# Mutating a minibinder against a bacterial nuclear transport factor 2 family protein

The target is a bacterial protein of the nuclear transport factor 2 family.

Target sequence: MNDNEMSNLITSYIEAYNDFDVEGMLRLLHEKVVFRNISNGVVDTETKGIEEFRMLAEQSAKLFAQRRQTIKEMTIDGDRAEIEIDYVGTPAIDLPNGLKAGETIRLGGKSIFYVKNGKIIVLEDHS

Starting minibinder: MSEEEKAIEMFEGILEVFEEEVGKNFKDKKFLMKMLSNLFRLLFLIMFMNRRVKDEKLKKRLKELRERVMRLKDKVSEQIEELEKKQ

Here is the predicted structure of the unmutated complex.
């Protein structure tokens, strides 16, 4: 993929996420997609394949009344892209870490995308 | 007891119930698929909480909880695959 195609793919994924469009997200993923959430160098959540990703994405979407990722910077190198993002979200229910429904959450982070055959095959969220 | 500690205790209790239910329903594919969805919900909540916890004892406890949830998730996923092969 050229850089414009890579940028469009990643932007489309983030737009689907922001729209709570889980099926839109899934259409951009390779069937063998691997998702990892990495915190302080430790993989703390991993999904293997599109069906596990669907289950995680559906659950996360149900927990938020509002969510938005804003791309702050994007760096593309071949089939790898890295974005710096700001997360803003509002839980739909009281969360167990003391956050209340309707309370605004703001986080910074980095996401790394690997692409194969025009589809996202590895997605890593780093914090 | 902090709100974070109360939440971790609650999740530990939920996981114990999930572990028991998986054992009782190990040959019920529909149950296991629903359980897999519930386990991913729990993993998402743990992931979110892990970004906020600062107390080192609670961090260790949360890491241990996450590892137990991941092990049960893998066990359930593997069993679903096994049940699909035998149908």
């Amino acid at each position: 993929m050229n850089d414009n195609e890579m940028s469009n793919l990643i932007t489309s994924y983030i737009e689907a996420y922001n729209d709570f469009d889980v099926e839109g997200m899934l259409r951009l993923l390779h069937e063998k997609v691997v998702f990892r959430n990495i915190s302080n160098g430790v993989v703390d959540t991993e999904t293997k394949g599109i069906e596990e990703f669907r289950m995680l994405a559906e659950q996360s979407a149900k927990l938020f009344a509002q969510r938005r990722q804003t791309i702050k910077e994007m760096t593309i190198d071949g089939d790898r892209a890295e974005i710096e993002i700001d997360y803003v979200g509002t839980p739909a229910i009281d969360l167990p870490n003391g956050l209340k429904a309707g309370e605004t959450i703001r986080l910074g982070g980095k996401s790394i995308f690997y692409v194969k055959n025009g589809k996202i095959i590895v997605l890593e969220d780093h914090s | 007891m902090s709100e974070e500690e109360k939440a971790i205790e609650m999740f530990e209790g939920i996981l114990e119930v999930f572990e028991e239910e998986v054992g009782k329903n190990f040959k019920d594919k529909k149950f296991l698929m629903k359980m897999l969805s519930n386990l991913f919900r729990l993993l998402f909540l743990i992931m979110f909480m892990n970004r906020r916890v600062k107390d080192e004892k609670l961090k260790k406890r949360l890491k241990e909880l996450r590892e137990r949830v991941m092990r049960l998730k893998d066990k359930v996923s593997e069993q679903i695959e096994e049940l699909e092969k035998k149908q």

Every structure and binding effect we discuss is computed, and none is measured.

## 1. N38->E

We begin on the binder's second helix with N38->E, replacing an asparagine that has no lasting contact with the target. Predicted binding is improved, making this design the incumbent.

The glutamate finds no partner either. Elsewhere, binder R51 settles against target L107, while binder K73 loses its salt bridge to target E52. Any benefit seems indirect.

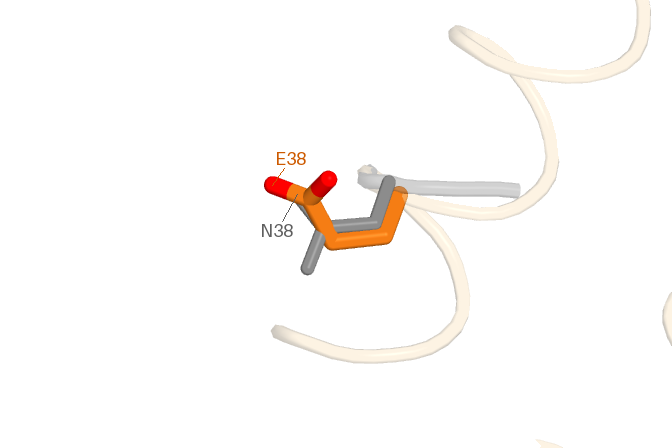
N38->E has no target residue close enough to draw; in the close-ups, old side chains are gray, new ones orange and target residues blue. The close-ups each come from a single predicted structure, whose polar contacts are dashed; the discussion ignores those that don't recur across predictions.

## 2. F40->M and R41->H

Staying on helix 2, we pair F40->M with R41->H. The phenylalanine lies against target T47, E52, M55 and L56, and the arginine hydrogen-bonds to target Q59. Computed binding goes down sharply.

The binder can no longer be placed reliably. Flexible methionine may be a poor substitute for a broad, flat ring, but either mutation could be responsible.

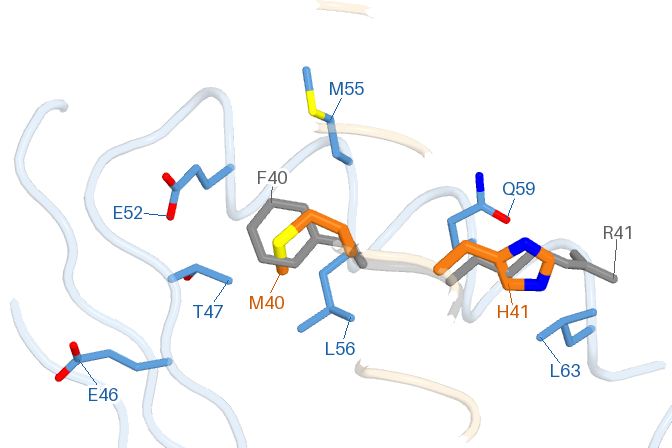
F40->M and R41->H, with target E46, T47, E52, M55, L56, Q59 and L63.

## 3. A7->M and F48->Q

On helix 1, A7->M enlarges a residue touching target P96. On helix 2, F48->Q replaces a ring resting among target F64, L95 and I105. This design underperforms the incumbent in silico.

Binder M7 still meets the proline. Q48 keeps target L95 and gains a backbone hydrogen bond with target N97, but loses the other hydrophobic partners. A polar amide plausibly suits this oily patch poorly, though the methionine may share the blame.

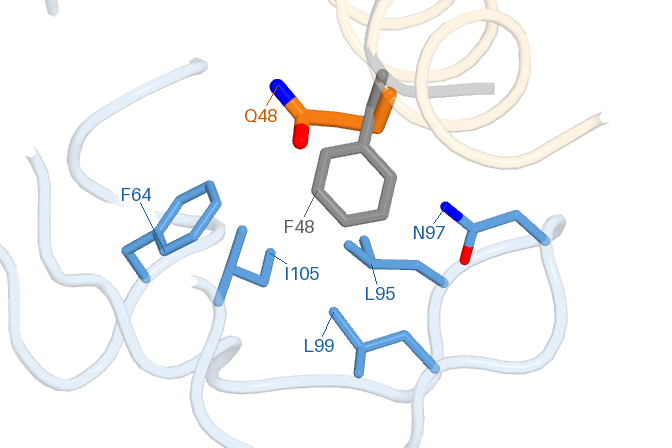
F48->Q, with target F64, L95, N97, L99 and I105.

## 4. F40->M and K73->L

Now F40->M comes with K73->L on helix 3. One removes the ring beside target M55 and L56, the other a lysine that hydrogen-bonds to the backbone of target E46. Predicted binding is greatly reduced.

No dependable binding arrangement emerges. Leucine's side chain cannot donate that hydrogen bond, so we may be giving up a polar anchor and a hydrophobic one together.

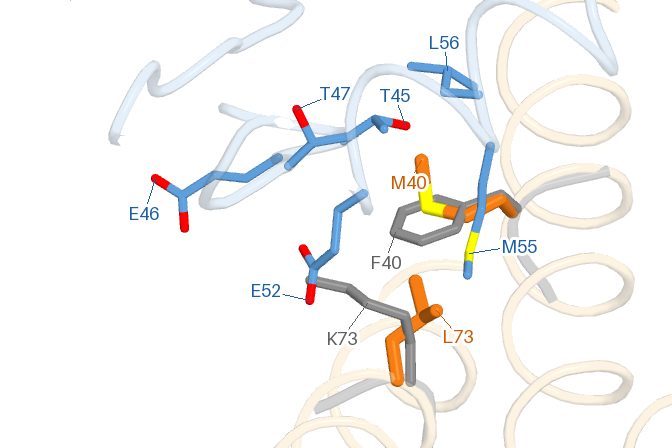
F40->M and K73->L, laid onto the earlier design's pose, with target T45, E46, T47, E52, M55 and L56.

## 5. M47->S

What about M47->S, which shortens a helix 2 side chain leaning on target N37? This design is expected to be a weaker binder.

The serine hydrogen-bonds to target N37 and D44, which sounds like a gain. But polar groups must give up water to pair with each other, and the new bonds probably fail to repay the lost packing.

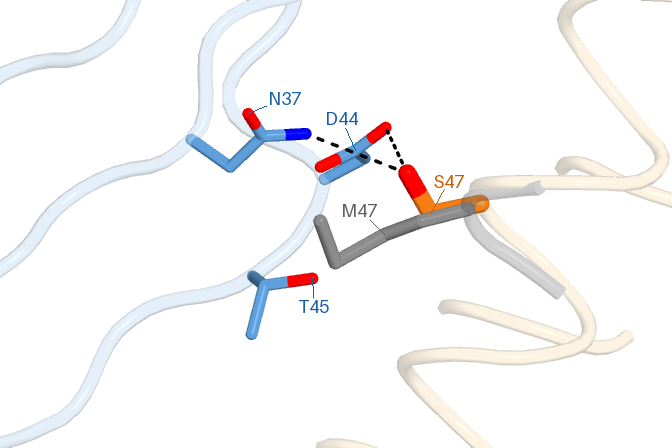
M47->S, with target N37, D44 and T45.

## 6. F44->Y and R51->F

Along helix 2, F44->Y adds a hydroxyl to the ring contacting target L56, S60, L63 and F64, while R51->F replaces the arginine beside target L107. The pair outperforms the incumbent in silico, and we carry both forward.

Each position keeps its partners. Phenylalanine may suit a leucine neighbor better than a charged side chain does, and tyrosine preserves aromatic packing. We cannot divide the credit.

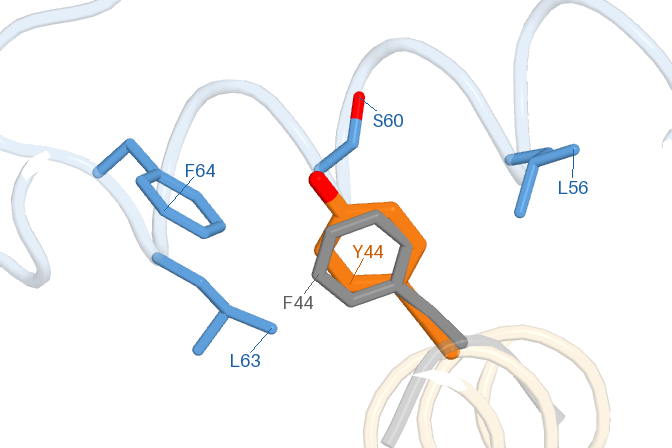
F44->Y, with target L56, S60, L63 and F64.

## 7. E16->A

With E16->A, we remove a charge from a helix 1 position that has no regular partner on the target. Predicted binding is essentially unchanged, so the incumbent stays.

Alanine makes no steady contact either, as we might expect away from the interface.

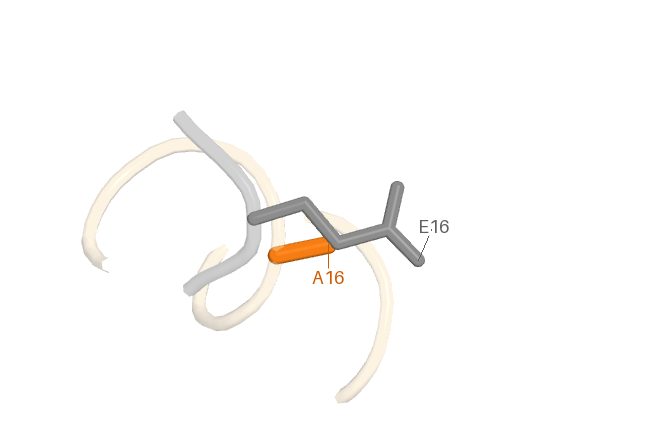
E16->A, with no target residue near enough to draw.

## 8. R41->Y

Next, R41->Y puts a ring in place of the arginine lying along target Q59. The mutation is expected to reduce affinity.

The tyrosine touches target Q59 and L63, and its neighbors rearrange. Binder Y44 gains a hydrogen bond to target S60 but leaves F64, and binder S37 slips off target M55. Perhaps a rigid ring here disturbs how the helix sits.

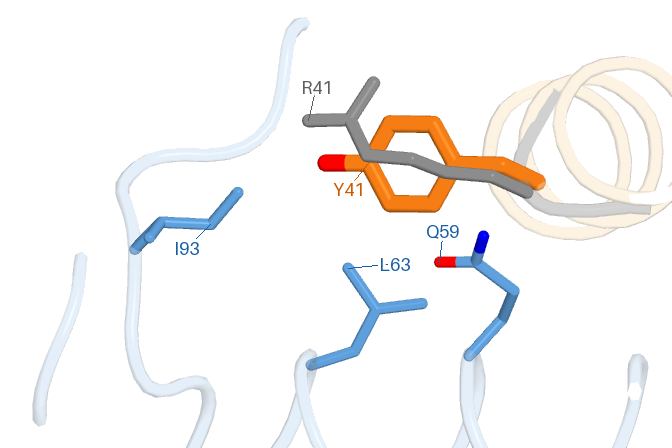
R41->Y, with target Q59, L63 and I93.

## 9. F40->H and F48->H

Can histidine stand in for phenylalanine? F40->H changes the ring against target T47, E52, M55 and L56, and F48->H the ring against target F64 and I105. Computed binding falls steeply.

The model finds no convincing placement. Histidine is aromatic but also smaller and more polar, so a ring alone may not satisfy these largely hydrophobic patches. Either mutation might dominate.

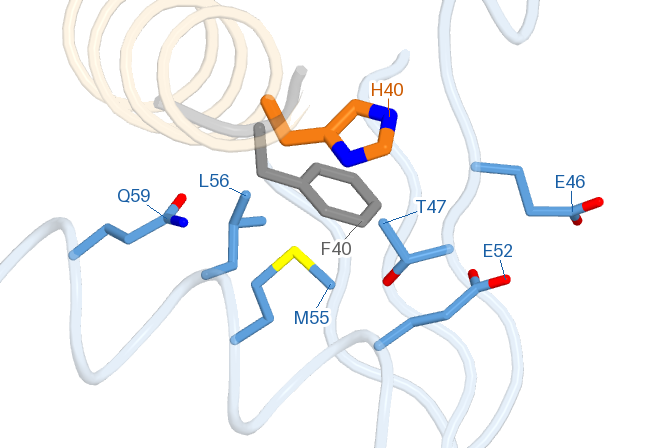
F40->H, with target E46, T47, E52, M55, L56 and Q59.

## 10. M70->A and K73->M

We turn to helix 3, where M70->A trims a residue touching target T45 and K73->M replaces the hydrogen-bond donor to target E46's backbone. We get a design expected to be a much weaker binder.

Its position on the target becomes uncertain. Both designs lacking K73 behave this way, suggesting that the lysine helps hold the target's strand, though each carries a second mutation.

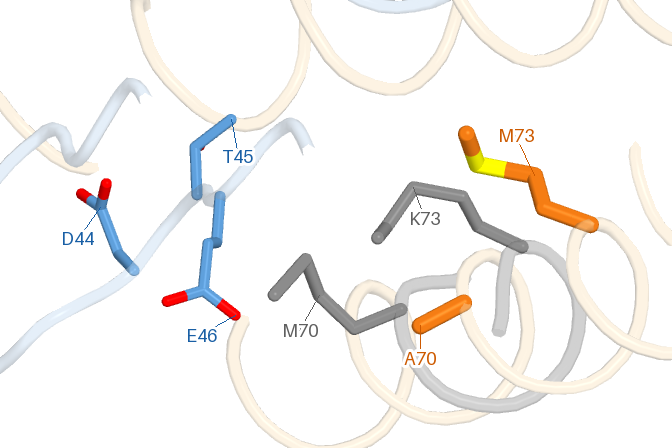
M70->A and K73->M, with target D44, T45 and E46.

## 11. S37->L and F40->R

Back on helix 2, S37->L replaces a serine that touches target M55 and hydrogen-bonds to Q59. F40->R puts a charge in place of the neighboring ring, which contacts target T47, E52, M55 and L56. The design underperforms badly in silico.

We get no trustworthy complex to inspect. Arginine could in principle pair with target E52, but burying its charge may be costly, and leucine cannot make the serine's side-chain hydrogen bond.

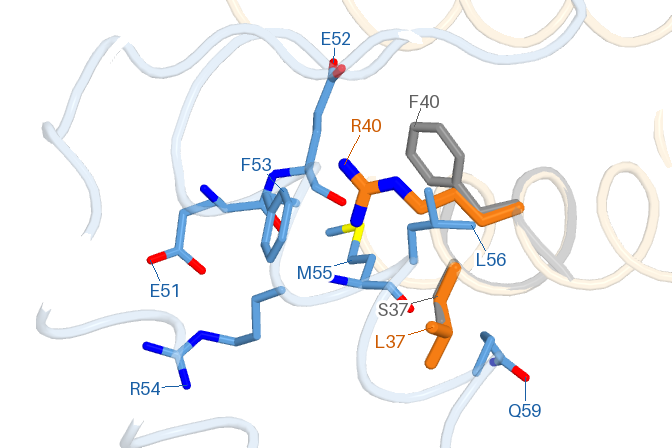
F40->R and S37->L, laid onto the earlier design's pose, with target E51, E52, F53, R54, M55, L56 and Q59.

## 12. E3->I and F48->L

E3->I changes a helix 1 glutamate with no steady target contact, and F48->L shrinks the side chain against target F64 and I105. Together they are expected to enhance affinity, and this design becomes the incumbent.

Binder I3 just grazes the target's loop at P96, N97 and G98, while L48 retains target F64. Unlike glutamine or histidine, leucine keeps position 48 nonpolar, which may matter more than size. The contacts do not reveal which mutation helps.

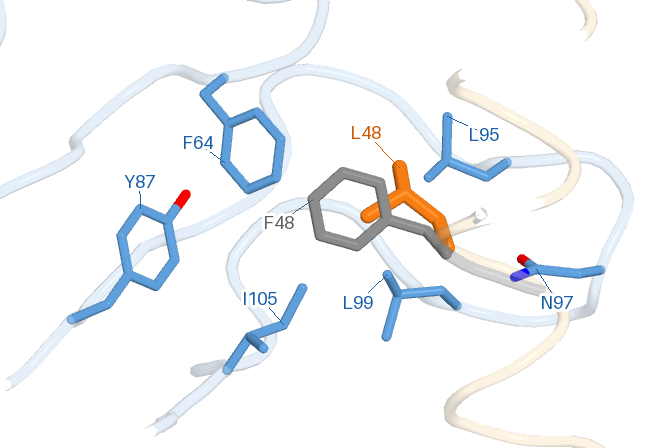
F48->L, with target F64, Y87, L95, N97, L99 and I105.

## 13. R41->W and F51->H

Here R41->W replaces the arginine hydrogen-bonded to target Q59, and F51->H the phenylalanine against target L107. Predicted binding is reduced by a wide margin.

The binding geometry is left unresolved. Tryptophan may crowd position 41, as we suspected of tyrosine, and histidine may be too polar beside the leucine.

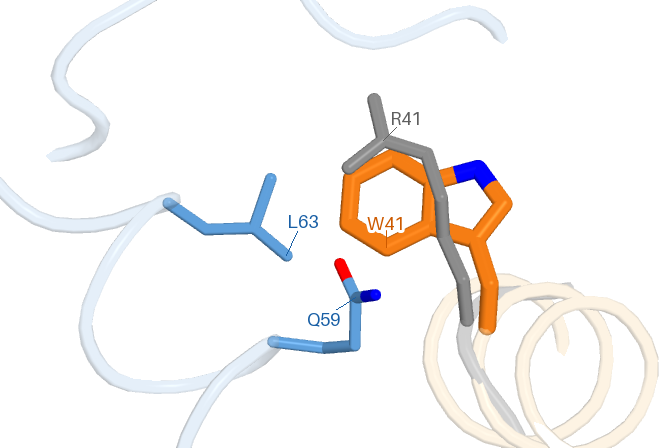
R41->W, with target Q59 and L63.

## 14. F40->L

Now position 40 changes alone. F40->L puts a smaller hydrophobic residue against target T47, E52, M55 and L56. Computed binding goes down.

Leucine holds on to target E52 and M55 but no longer reaches T47 or L56, and new contacts elsewhere do not compensate. This is our cleanest evidence that the site favors phenylalanine's breadth as well as its hydrophobicity.

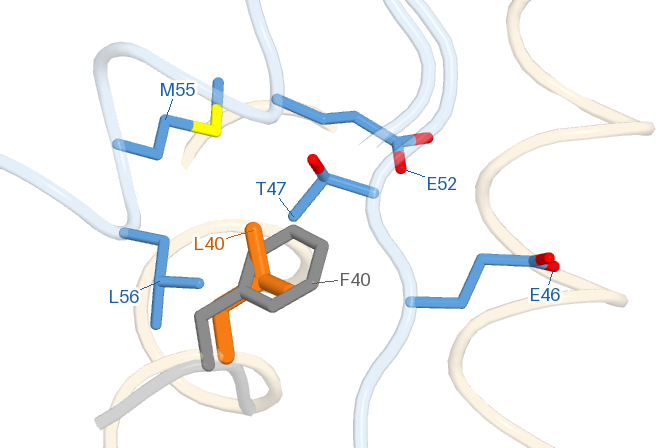
F40->L, with target E46, T47, E52, M55 and L56.

## 15. I3->R and M49->Q

I3->R changes the residue brushing the target's P96 to G98 loop, and M49->Q a helix 2 residue against target N97. In silico, the design is about level with the incumbent, which we keep.

Binder Q49 preserves the contact, while R3 sits near the like charge of target K100. Both positions seem tolerant, unless their effects cancel.

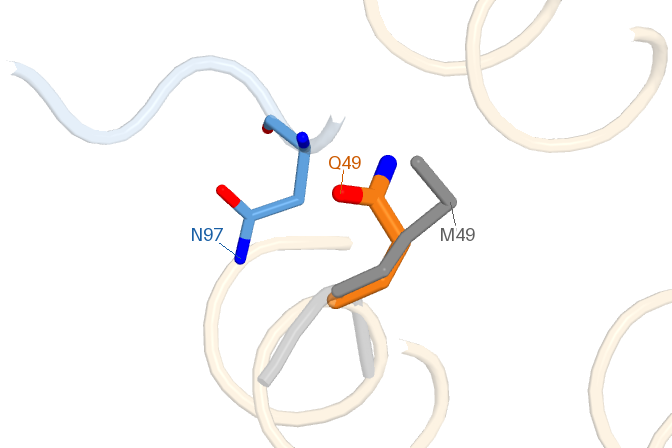
M49->Q, with target N97.

## 16. I3->V

With I3->V, we shorten the isoleucine at the edge of target P96, N97 and G98. Computed binding hardly moves, and isoleucine stays.

Valine only skims target G98, so the lost contacts probably contribute little.

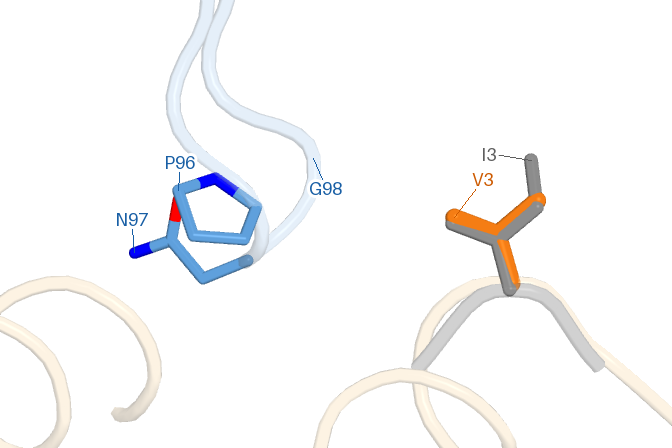
I3->V, with target P96, N97 and G98.

## 17. R41->G

R41->G removes the side chain altogether, along with its packing and hydrogen bond to target Q59. This design is expected to be a stronger binder, and it takes over as the incumbent.

Glycine scarcely meets target Q59, but binder S37 gains a backbone hydrogen bond with that residue. Glycine usually destabilizes helices, yet here the extra room may let the helix seat better. That would also fit the losses with histidine, tyrosine and tryptophan, of which only tyrosine is tested alone.

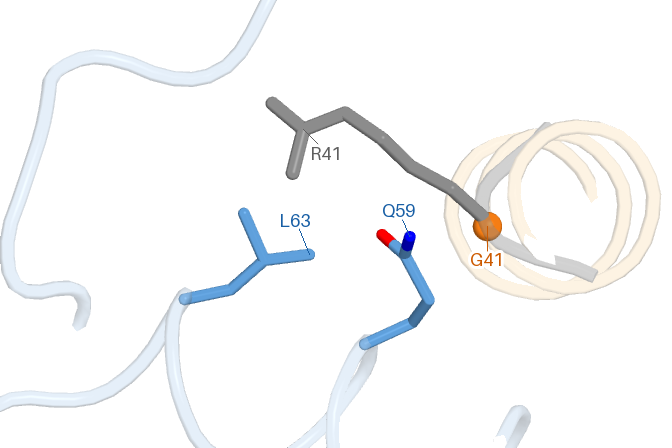
R41->G, with target Q59 and L63.

## 18. R66->K

On helix 3, R66->K swaps one positive residue for another against target D44. Predicted binding is about the same, and we retain arginine.

Lysine keeps the contact, suggesting that either long, basic side chain serves.

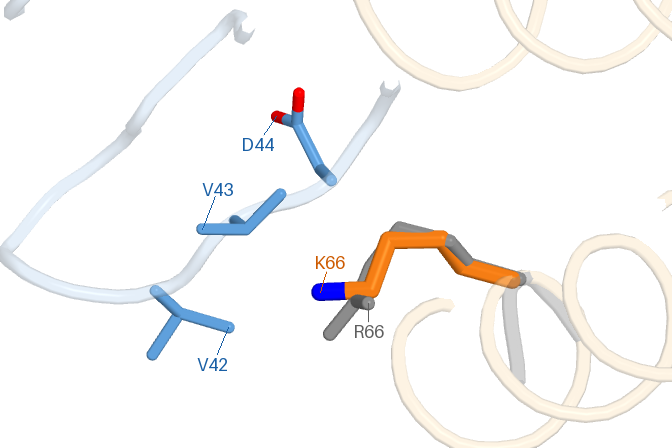
R66->K, with target V42, V43 and D44.

## 19. M33->K and V53->A

M33->K changes a helix 2 residue resting on target M55, and V53->A a loop residue with no persistent target contact. No clear change in affinity is expected, so neither is kept.

Binder K33 makes only glancing contact, and A53 has no steady partner. Binder L45 and M49 pick up target P96, while other contacts disappear, including binder R52's salt bridge to target E103. Gains and losses may roughly balance.

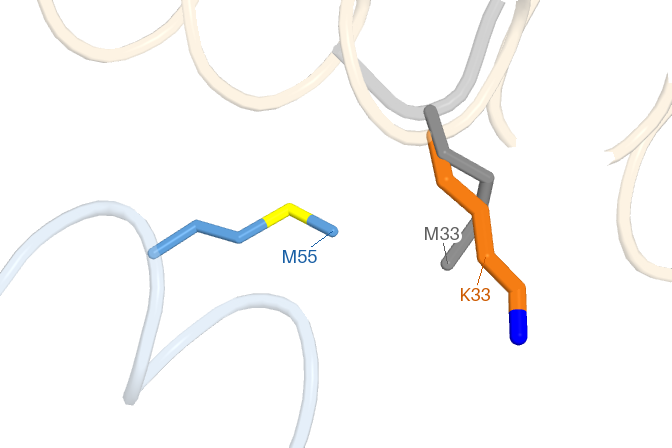
M33->K, with target M55.

## What the predictions favor

Our best design is number 17, carrying E3->I, N38->E, R41->G, F44->Y, F48->L and R51->F. It far outperforms the starting design in silico, with a confidently modelled interface.

Final sequence: MSIEEKAIEMFEGILEVFEEEVGKNFKDKKFLMKMLSELFGLLYLIMLMNFRVKDEKLKKRLKELRERVMRLKDKVSEQIEELEKKQ

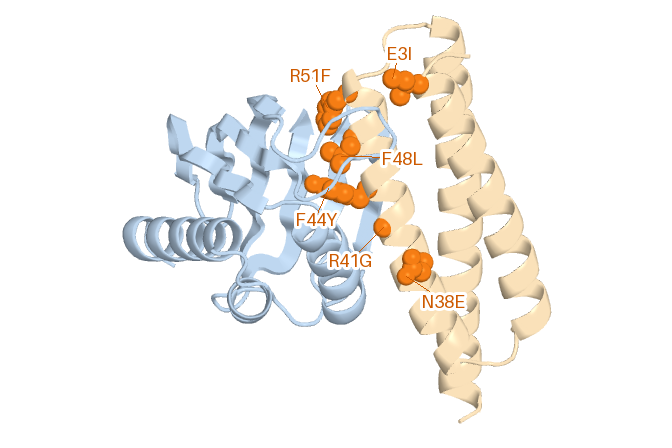
The final complex, with the target pale blue, the binder pale orange and side chains that differ from the start as orange spheres.

So what does this target want? The predictions favor a largely hydrophobic face on binder helix 2. That means phenylalanine at 40 against target M55 and L56, an aromatic ring at 44 against target L63 and F64, and nonpolar residues at 48 and 51 for target F64 and L107. They prefer methionine to serine at 47, and glycine at 41, near binder S37's hydrogen bonds to target Q59.

On the flanks, binder A7, M10 and F11 cover target P96, R66 and M70 meet target D44, and R52 and S77 make polar links to target E103 and E52, respectively. Keeping K73 looks prudent, although it has no steady contact in the final model.

The predictions argue against bulky rings at 41, against shrinking F40 and, on the evidence of paired mutations, against polar residues at 40, 48 and 51.